Fitting an antibody to an acidic patch on a carrier domain

An aspartate completes a run of three acidic residues on the surface of the target, a carrier domain-containing protein from Actinomycetes. Here an antibody Fv is edited against that surface, and each mutant is compared with its parent, the best design so far. All structures and changes in binding are computed, and none is confirmed by measurement.

Target sequence: MPATVTAEAVLDLIRAELVDSGVEEDTIEPGAKFDDLDIDSLDAAELMATIKRTYGVTIPRAELADVTVGRLASDVAEKAGL

Starting Fv: VH: DVQLQESGPSLVKPSQTLSLTCSVTGDSIKVKIVSWIRKFPGNRLEYMGYVTSSGSTSYNPSLKSRISITRDTSKNQYYLDLNSVTTEDTATYYCANFYKGYWGQGTLVTVSA VL: DIVLTQSPATLSVTPGNSVSLSCRASQSVFRSLHWYQQKSHESPRLLIKAASTLMSGIPSRFSGSGSGTDFTLSINSVETEDFGMYFCQQRFTEHYTFGGGTKLEIK

Co-folded model of the target and the binder:
């Protein structure tokens, strides 16, 4: 009985975590590059830890280069389905 | 309140560089990303790219060899340069912040010999 | 690129009647689909963000629905100021794209 992880659910989690870190909700666009968001390395690490705890997915720092928020969410959802 | 305003030449010759300025006034600290969009004759809209206040950019791949988007945060101005223009670049050009829904009034640029 | 296909291209309506405008994406954009109105000689005006969130100052007769690939903008009881062009936009991928538009005109 697989639990289906959707990119939509992952997007909602990422937005919520970034808002908790003080990012303006209005600036969090799925098409925006993750590195363009105004967050520091501690907040990014906490987001990755939350993703690992919630979905069991580890995203290396190197894979965050040049990735959009939407693609990150899709990658997490895909990896969680494996 | 935030206002965006495009300025620059209305006529550019083929093979030259089209250069436009987007001036942000009012509560400009709320504008962290400025995008450039153009509307061709016939009502087709094309996203061109963005620049963030920190200077990071993203460009439409079809324009990537010709486009540069920059900013000067001390002036609250954002700039579009489009190199090697042709008559197919004739359009109304807009700057915008998509998330907040702020758009400039647009400026028509005609590329003609 | 994600292609957004709007239909119909032109929609003629008598004021007071209701209409629905379609936008279909070539691949999922989830809820990252936005609707704009553009009247002659004006800039685009954001009506609906994120598929269904009505922007402040937009009349409640406008609504949006859908997710993934199939989206609808609905106008209940069209008023004369509603005539003009309507565009959808996706911002799910880095290369943002717009639909070709629907012209809403008086019947």

Numbering is sequential along each chain. At the start, heavy-chain Y50 and S56 meet target D36, while heavy-chain Y99 reaches target R15, E25 and D26. The light chain sets CDR-L1 against the helix bearing target E8, and CDR-L3 along the target loop from E29 to K33.

The heavy-chain Y50→F + light-chain F30→Y mutant is predicted to underperform the parent by a wide margin. One edit removes the hydroxyl that hydrogen-bonds to target D36 and the backbone of K33. The other adds a hydroxyl to a ring resting on target A7 and E8. No reliable pose emerges, and the two effects cannot be separated.

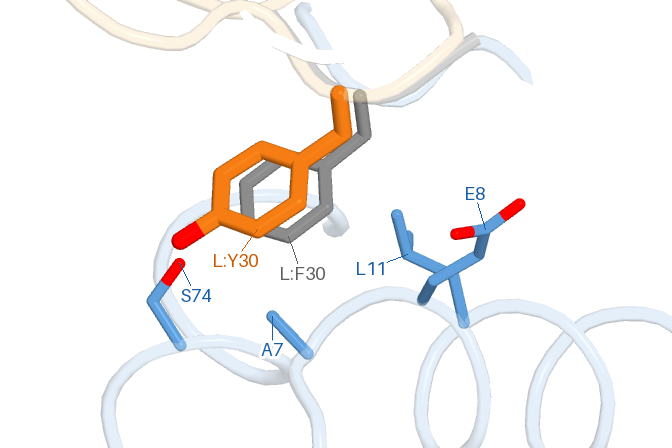
Light-chain F30→Y is laid onto the parent's pose near target A7, E8, L11 and S74, with the old side chain gray, the new one orange and target residues blue. In every panel, a dashed line is a polar contact in that particular model; only those that persist from model to model count as bonds in the text.

Heavy-chain Y50→F + light-chain Y96→L brings a large loss of predicted affinity. The same CDR-H2 hydroxyl goes, and a branched aliphatic side chain replaces the CDR-L3 ring lying on target G31. Glycine leaves the backbone open to a flat ring, so leucine may fit less well, but the mutant's pose is too uncertain to tell.

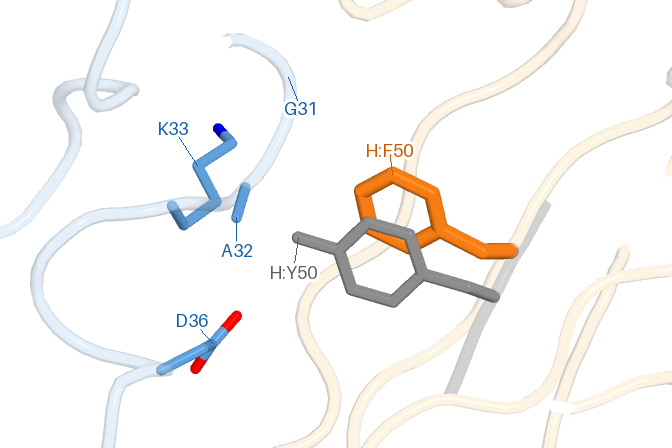
Heavy-chain Y50→F is shown with target G31, A32, K33 and D36.

When light-chain T93→S + Y96→F is introduced, predicted binding weakens. In the parent, the threonine only grazes target G31, whereas the tyrosine lies against it. The mutant lacks just a methyl and a hydroxyl, yet cannot be placed with confidence. Either group could matter.

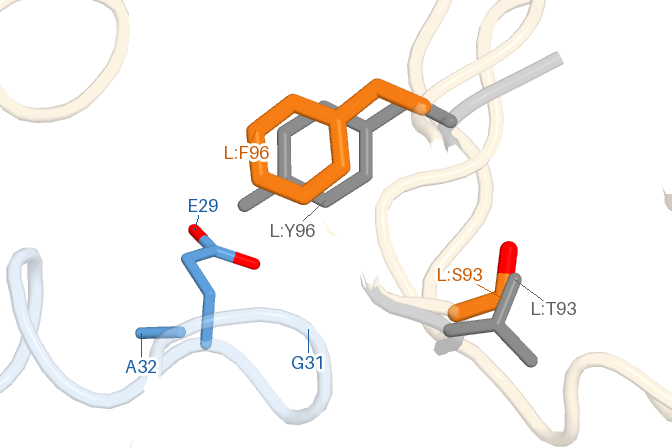
Light-chain T93→S + Y96→F is shown with target E29, G31 and A32.

The light-chain E94→H mutant is expected to associate far less readily than the parent. The CDR-L3 glutamate rests against target K33, and the histidine version has no dependable pose. A negative charge probably suits this lysine, even on a target that is acidic overall.

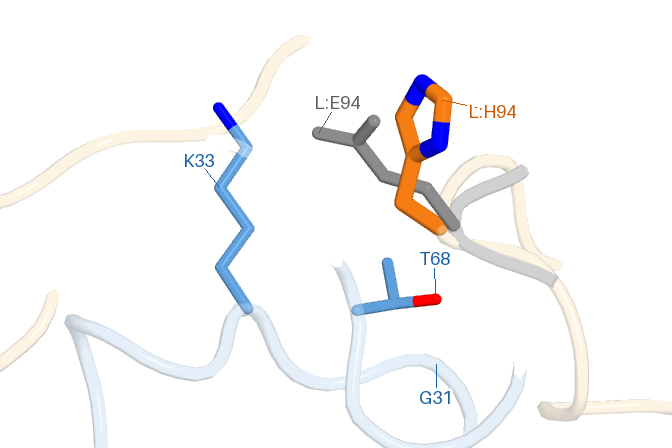
Light-chain E94→H appears beside target G31, K33 and T68.

Light-chain T93→I + Y96→F is modelled as a much worse binder than the parent. Both original residues border target G31, and the new contacts cannot be assigned. Since the same phenylalanine costs less when paired with serine, the bulkier, nonpolar isoleucine seems to add a penalty.

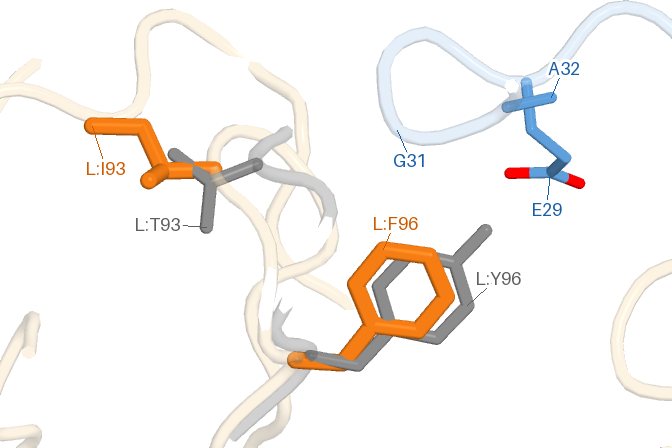
Light-chain T93→I + Y96→F is laid onto the parent's pose near target E29, G31 and A32.

The light-chain R31→N mutant is predicted to outperform the parent by a wide margin. The CDR-L1 arginine forms salt bridges with target E8 and D12. Asparagine gives these up, stays against E8 and makes a backbone hydrogen bond to it. Exposed salt bridges often repay little of the cost of shedding water and ordering a long side chain, and the shorter residue may let the loop settle better. This edit is carried forward.

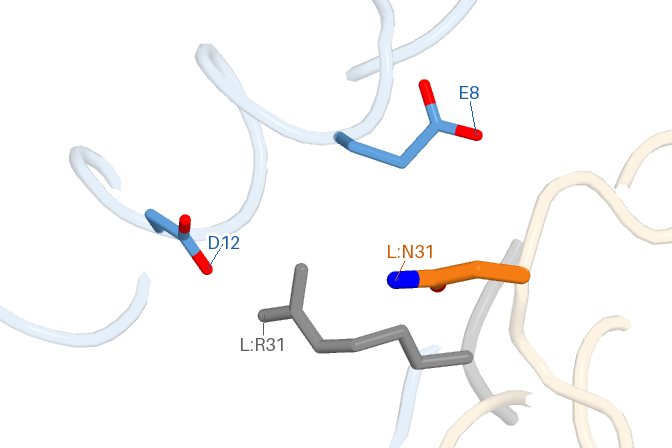
Light-chain R31→N is shown with target E8 and D12.

Heavy-chain S56→K brings a gain in predicted affinity. In the current parent, this CDR-H2 serine touches target D36 and hydrogen-bonds to its backbone. Lysine keeps the packing but not the bond. No salt bridge appears, so the benefit may come from general attraction to target D35, D36 and D38. The lysine joins the parent.

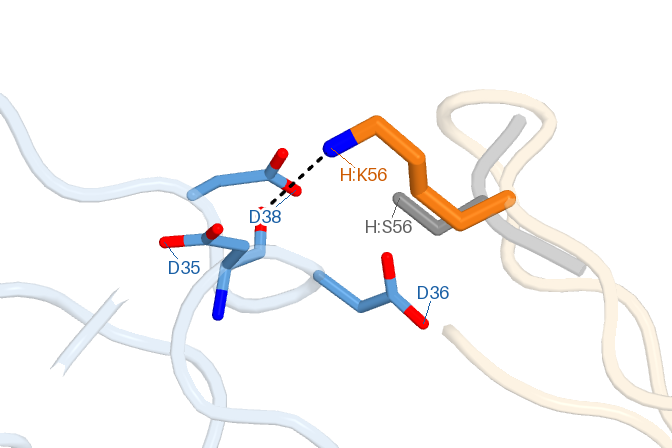
Heavy-chain S56→K appears beside target D35, D36 and D38.

When light-chain F92→M is introduced, predicted binding is greatly weakened. The CDR-L3 phenylalanine lies on target G70 and shares a backbone-to-backbone hydrogen bond with G31. Methionine touches target P30 and G70 but lacks that bond. Light-chain F30 also loses target S74, and light-chain N31 its bond to target E8, suggesting that the rigid ring helps seat both light-chain loops.

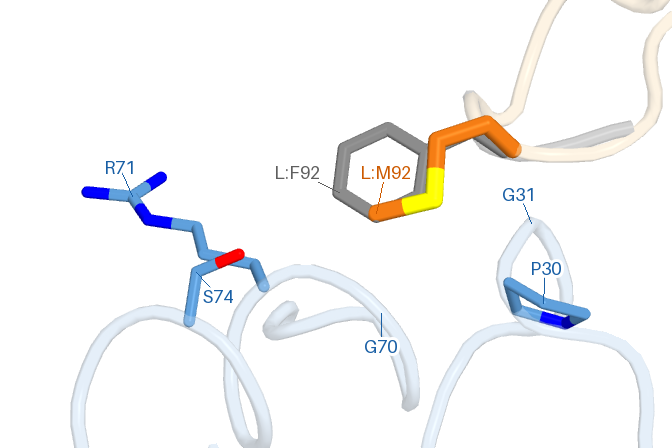
Light-chain F92→M is shown with target P30, G31, G70, R71 and S74.

The heavy-chain K32→E + light-chain F30→L mutant is expected to associate about as readily as the parent. In CDR-H1, glutamate keeps lysine's packing on target E24 and D26 and its backbone bond to D26, although it brings like charge near E24. Leucine still covers target A7 and E8 but misses S74, and light-chain N31 loses hold of target E8. These changes may be minor or may offset each other. Neither edit is kept.

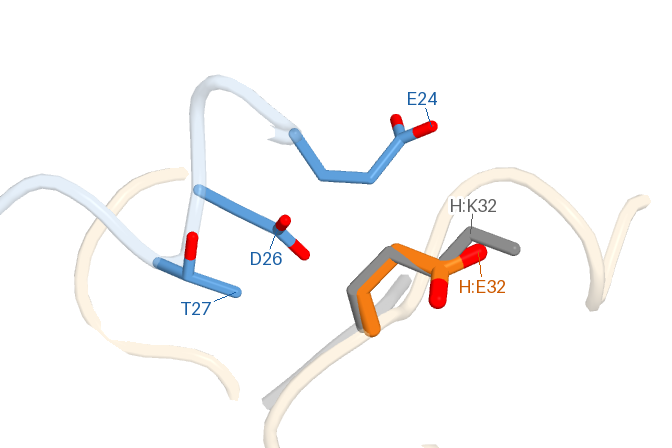
Heavy-chain K32→E appears beside target E24, D26 and T27.

Heavy-chain Y50→R + light-chain F92→Q is modelled as a much worse binder than the parent. The tyrosine by now only brushes target A32 and D36, and arginine finds a hydrogen bond to the backbone of target G31. Glutamine, however, gives up phenylalanine's backbone bond and merely skims target P30, G31 and G70. Light-chain E94 also comes near the like charge of target D66. A loosened CDR-L3 is a plausible cause, though either edit may contribute.

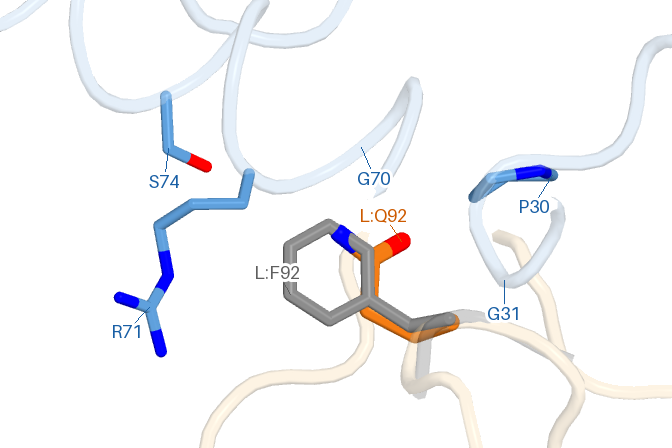
Light-chain F92→Q is shown with target P30, G31, G70, R71 and S74.

The light-chain F30→G + F92→Y mutant falls far below the parent in predicted binding. Glycine abandons the packing on target A7, E8 and S74, while tyrosine keeps the backbone bond to target G31 but leaves G70. Light-chain N31 loses its bond to target E8, and heavy-chain K32 its packing on target D26. The loss of nonpolar contact at both edited positions probably unsettles the wider interface.

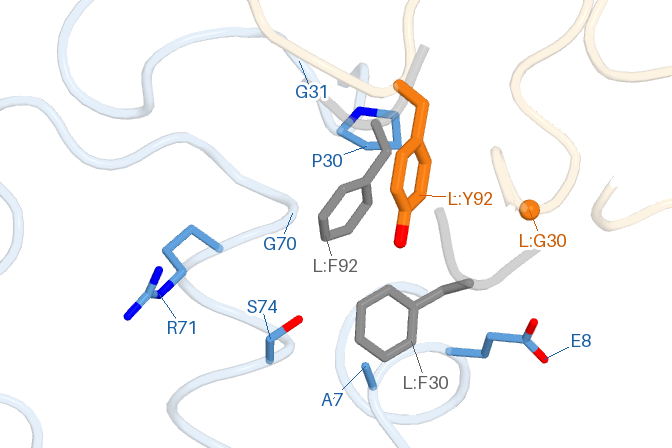
Light-chain F30→G + F92→Y is shown with target A7, E8, P30, G31, G70 and S74.

Heavy-chain Y99→N brings a loss of predicted affinity. The CDR-H3 tyrosine spans target E25 and D26, whereas asparagine reaches only D26. Heavy-chain K100 gains contact with that aspartate, but apparently cannot make up for the broad surface of the ring.

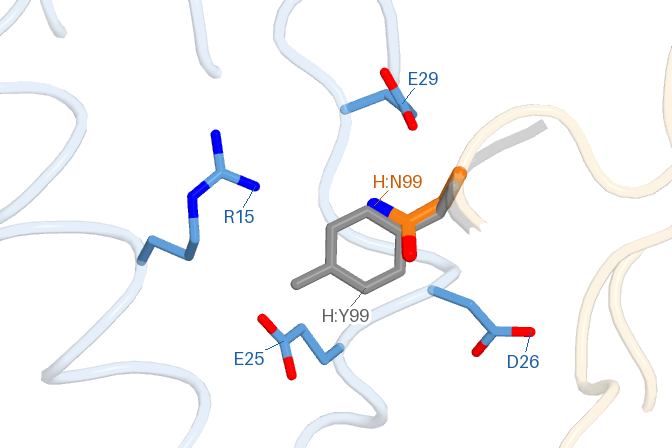
Heavy-chain Y99→N appears beside target R15, E25, D26 and E29.

When heavy-chain I33→R is introduced, predicted binding drops sharply. The CDR-H1 isoleucine fits against target D26 and T27, and the arginine mutant yields no trustworthy pose. A positive charge might seem ideal beside an aspartate, but this position probably needs compact packing that a long, charged side chain cannot supply.

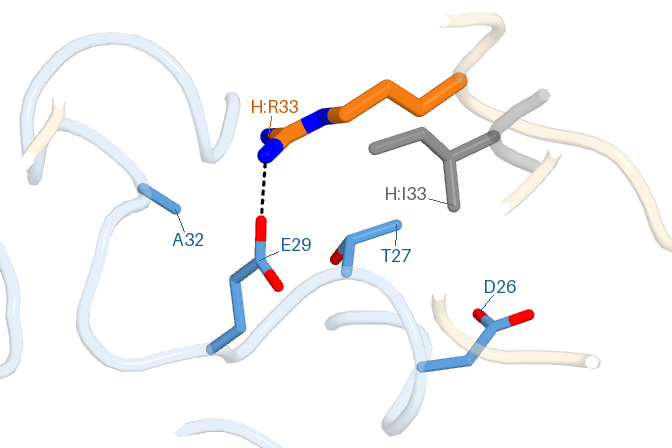
Heavy-chain I33→R is shown with target D26, T27, E29 and A32.

The heavy-chain V31→I + N97→L mutant is expected to associate far less readily than the parent. The CDR-H1 valine scarcely reaches target D26, while the CDR-H3 asparagine hydrogen-bonds to it. Neither replacement holds a steady contact, and heavy-chain K32 and I33 also let go of that aspartate, although heavy-chain Y50 regains target K33 and D36. Leucine's inability to make a side-chain hydrogen bond is the likelier cause, but the pair does not isolate it.

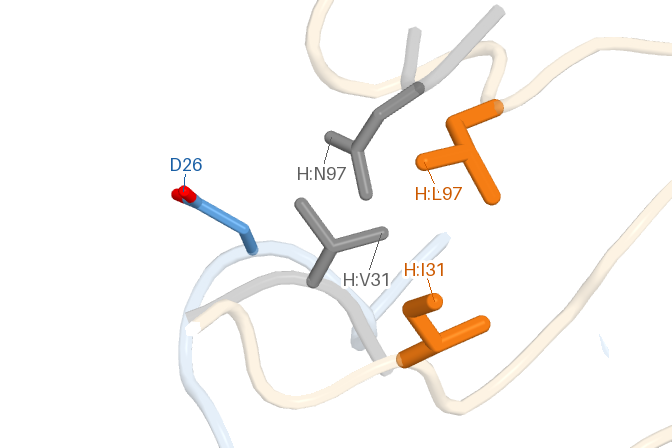
Heavy-chain V31→I + N97→L appears beside target D26.

Heavy-chain Y50→F alone is modelled as a much worse binder than the parent. Tyrosine's light touch on target A32 and D36 gives way to no lasting contact. The hydroxyl evidently matters, although such faint contacts do not explain the size of the loss. Its hydrogen bonds in the starting design suggest one possible role.

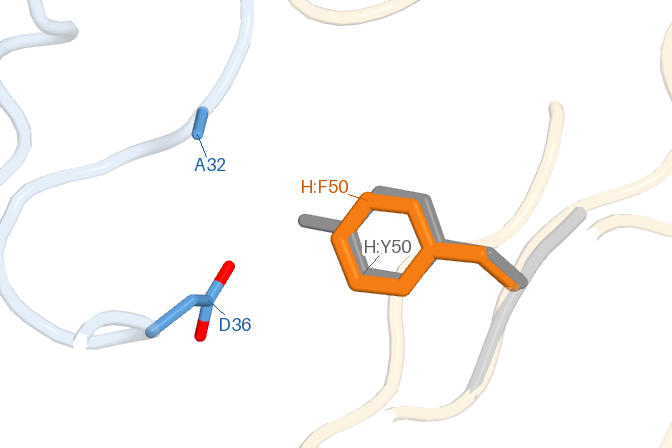
Heavy-chain Y50→F is shown with target A32 and D36.

The heavy-chain I29→V + K32→H mutant is predicted to outperform the parent. Neither isoleucine nor valine makes steady contact with the target. Histidine preserves lysine's packing and backbone bond, and adds side-chain hydrogen bonds to target E24 and D26. Its compact, polar ring plausibly explains the gain, though valine could help by adjusting CDR-H1. Both edits are kept.

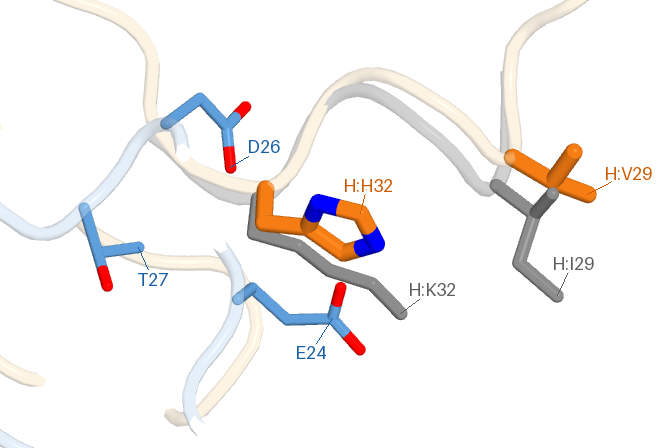
Heavy-chain I29→V + K32→H is shown with target E24, D26 and T27.

The best design overall combines light-chain R31→N with heavy-chain I29→V + K32→H + S56→K. It has a confidently modelled interface and is predicted to bind far better than the starting Fv.

Final Fv: VH: DVQLQESGPSLVKPSQTLSLTCSVTGDSVKVHIVSWIRKFPGNRLEYMGYVTSSGKTSYNPSLKSRISITRDTSKNQYYLDLNSVTTEDTATYYCANFYKGYWGQGTLVTVSA VL: DIVLTQSPATLSVTPGNSVSLSCRASQSVFNSLHWYQQKSHESPRLLIKAASTLMSGIPSRFSGSGSGTDFTLSINSVETEDFGMYFCQQRFTEHYTFGGGTKLEIK

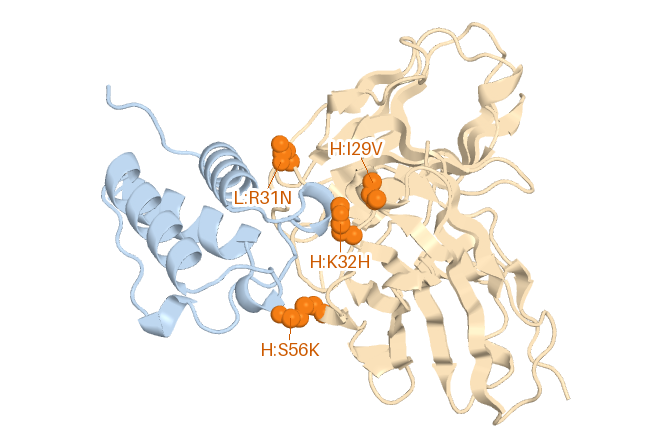
The whole final complex is shown with the target pale blue, the binder pale orange and the side chains that differ from the start as orange spheres.

The predictions favor a binder that surrounds target D26 and its neighbors with hydrogen-bond donors and close packing. Heavy-chain H32 and N97 supply the donors, heavy-chain I33 a compact nonpolar surface, and heavy-chain Y99 a broad ring. Near target D36, they favor tyrosine at heavy-chain position 50 and lysine at 56. On the light chain, they favor a small neutral amide at 31 and a nonpolar side chain at 30 against target E8, with phenylalanine at 92 and probably tyrosine at 96 around target G31. Light-chain E94 faces target K33, and light-chain R91, never edited, retains its salt bridge to target E29.

The changes to avoid are removing the hydroxyl of heavy-chain Y50, shrinking the rings of heavy-chain Y99 or light-chain F92, and giving up the acid of light-chain E94. Positive charge should not be added simply because the target is acidic: it improves predicted binding at heavy-chain position 56, but arginine fares far worse than a neutral residue at both heavy-chain position 33 and light-chain position 31.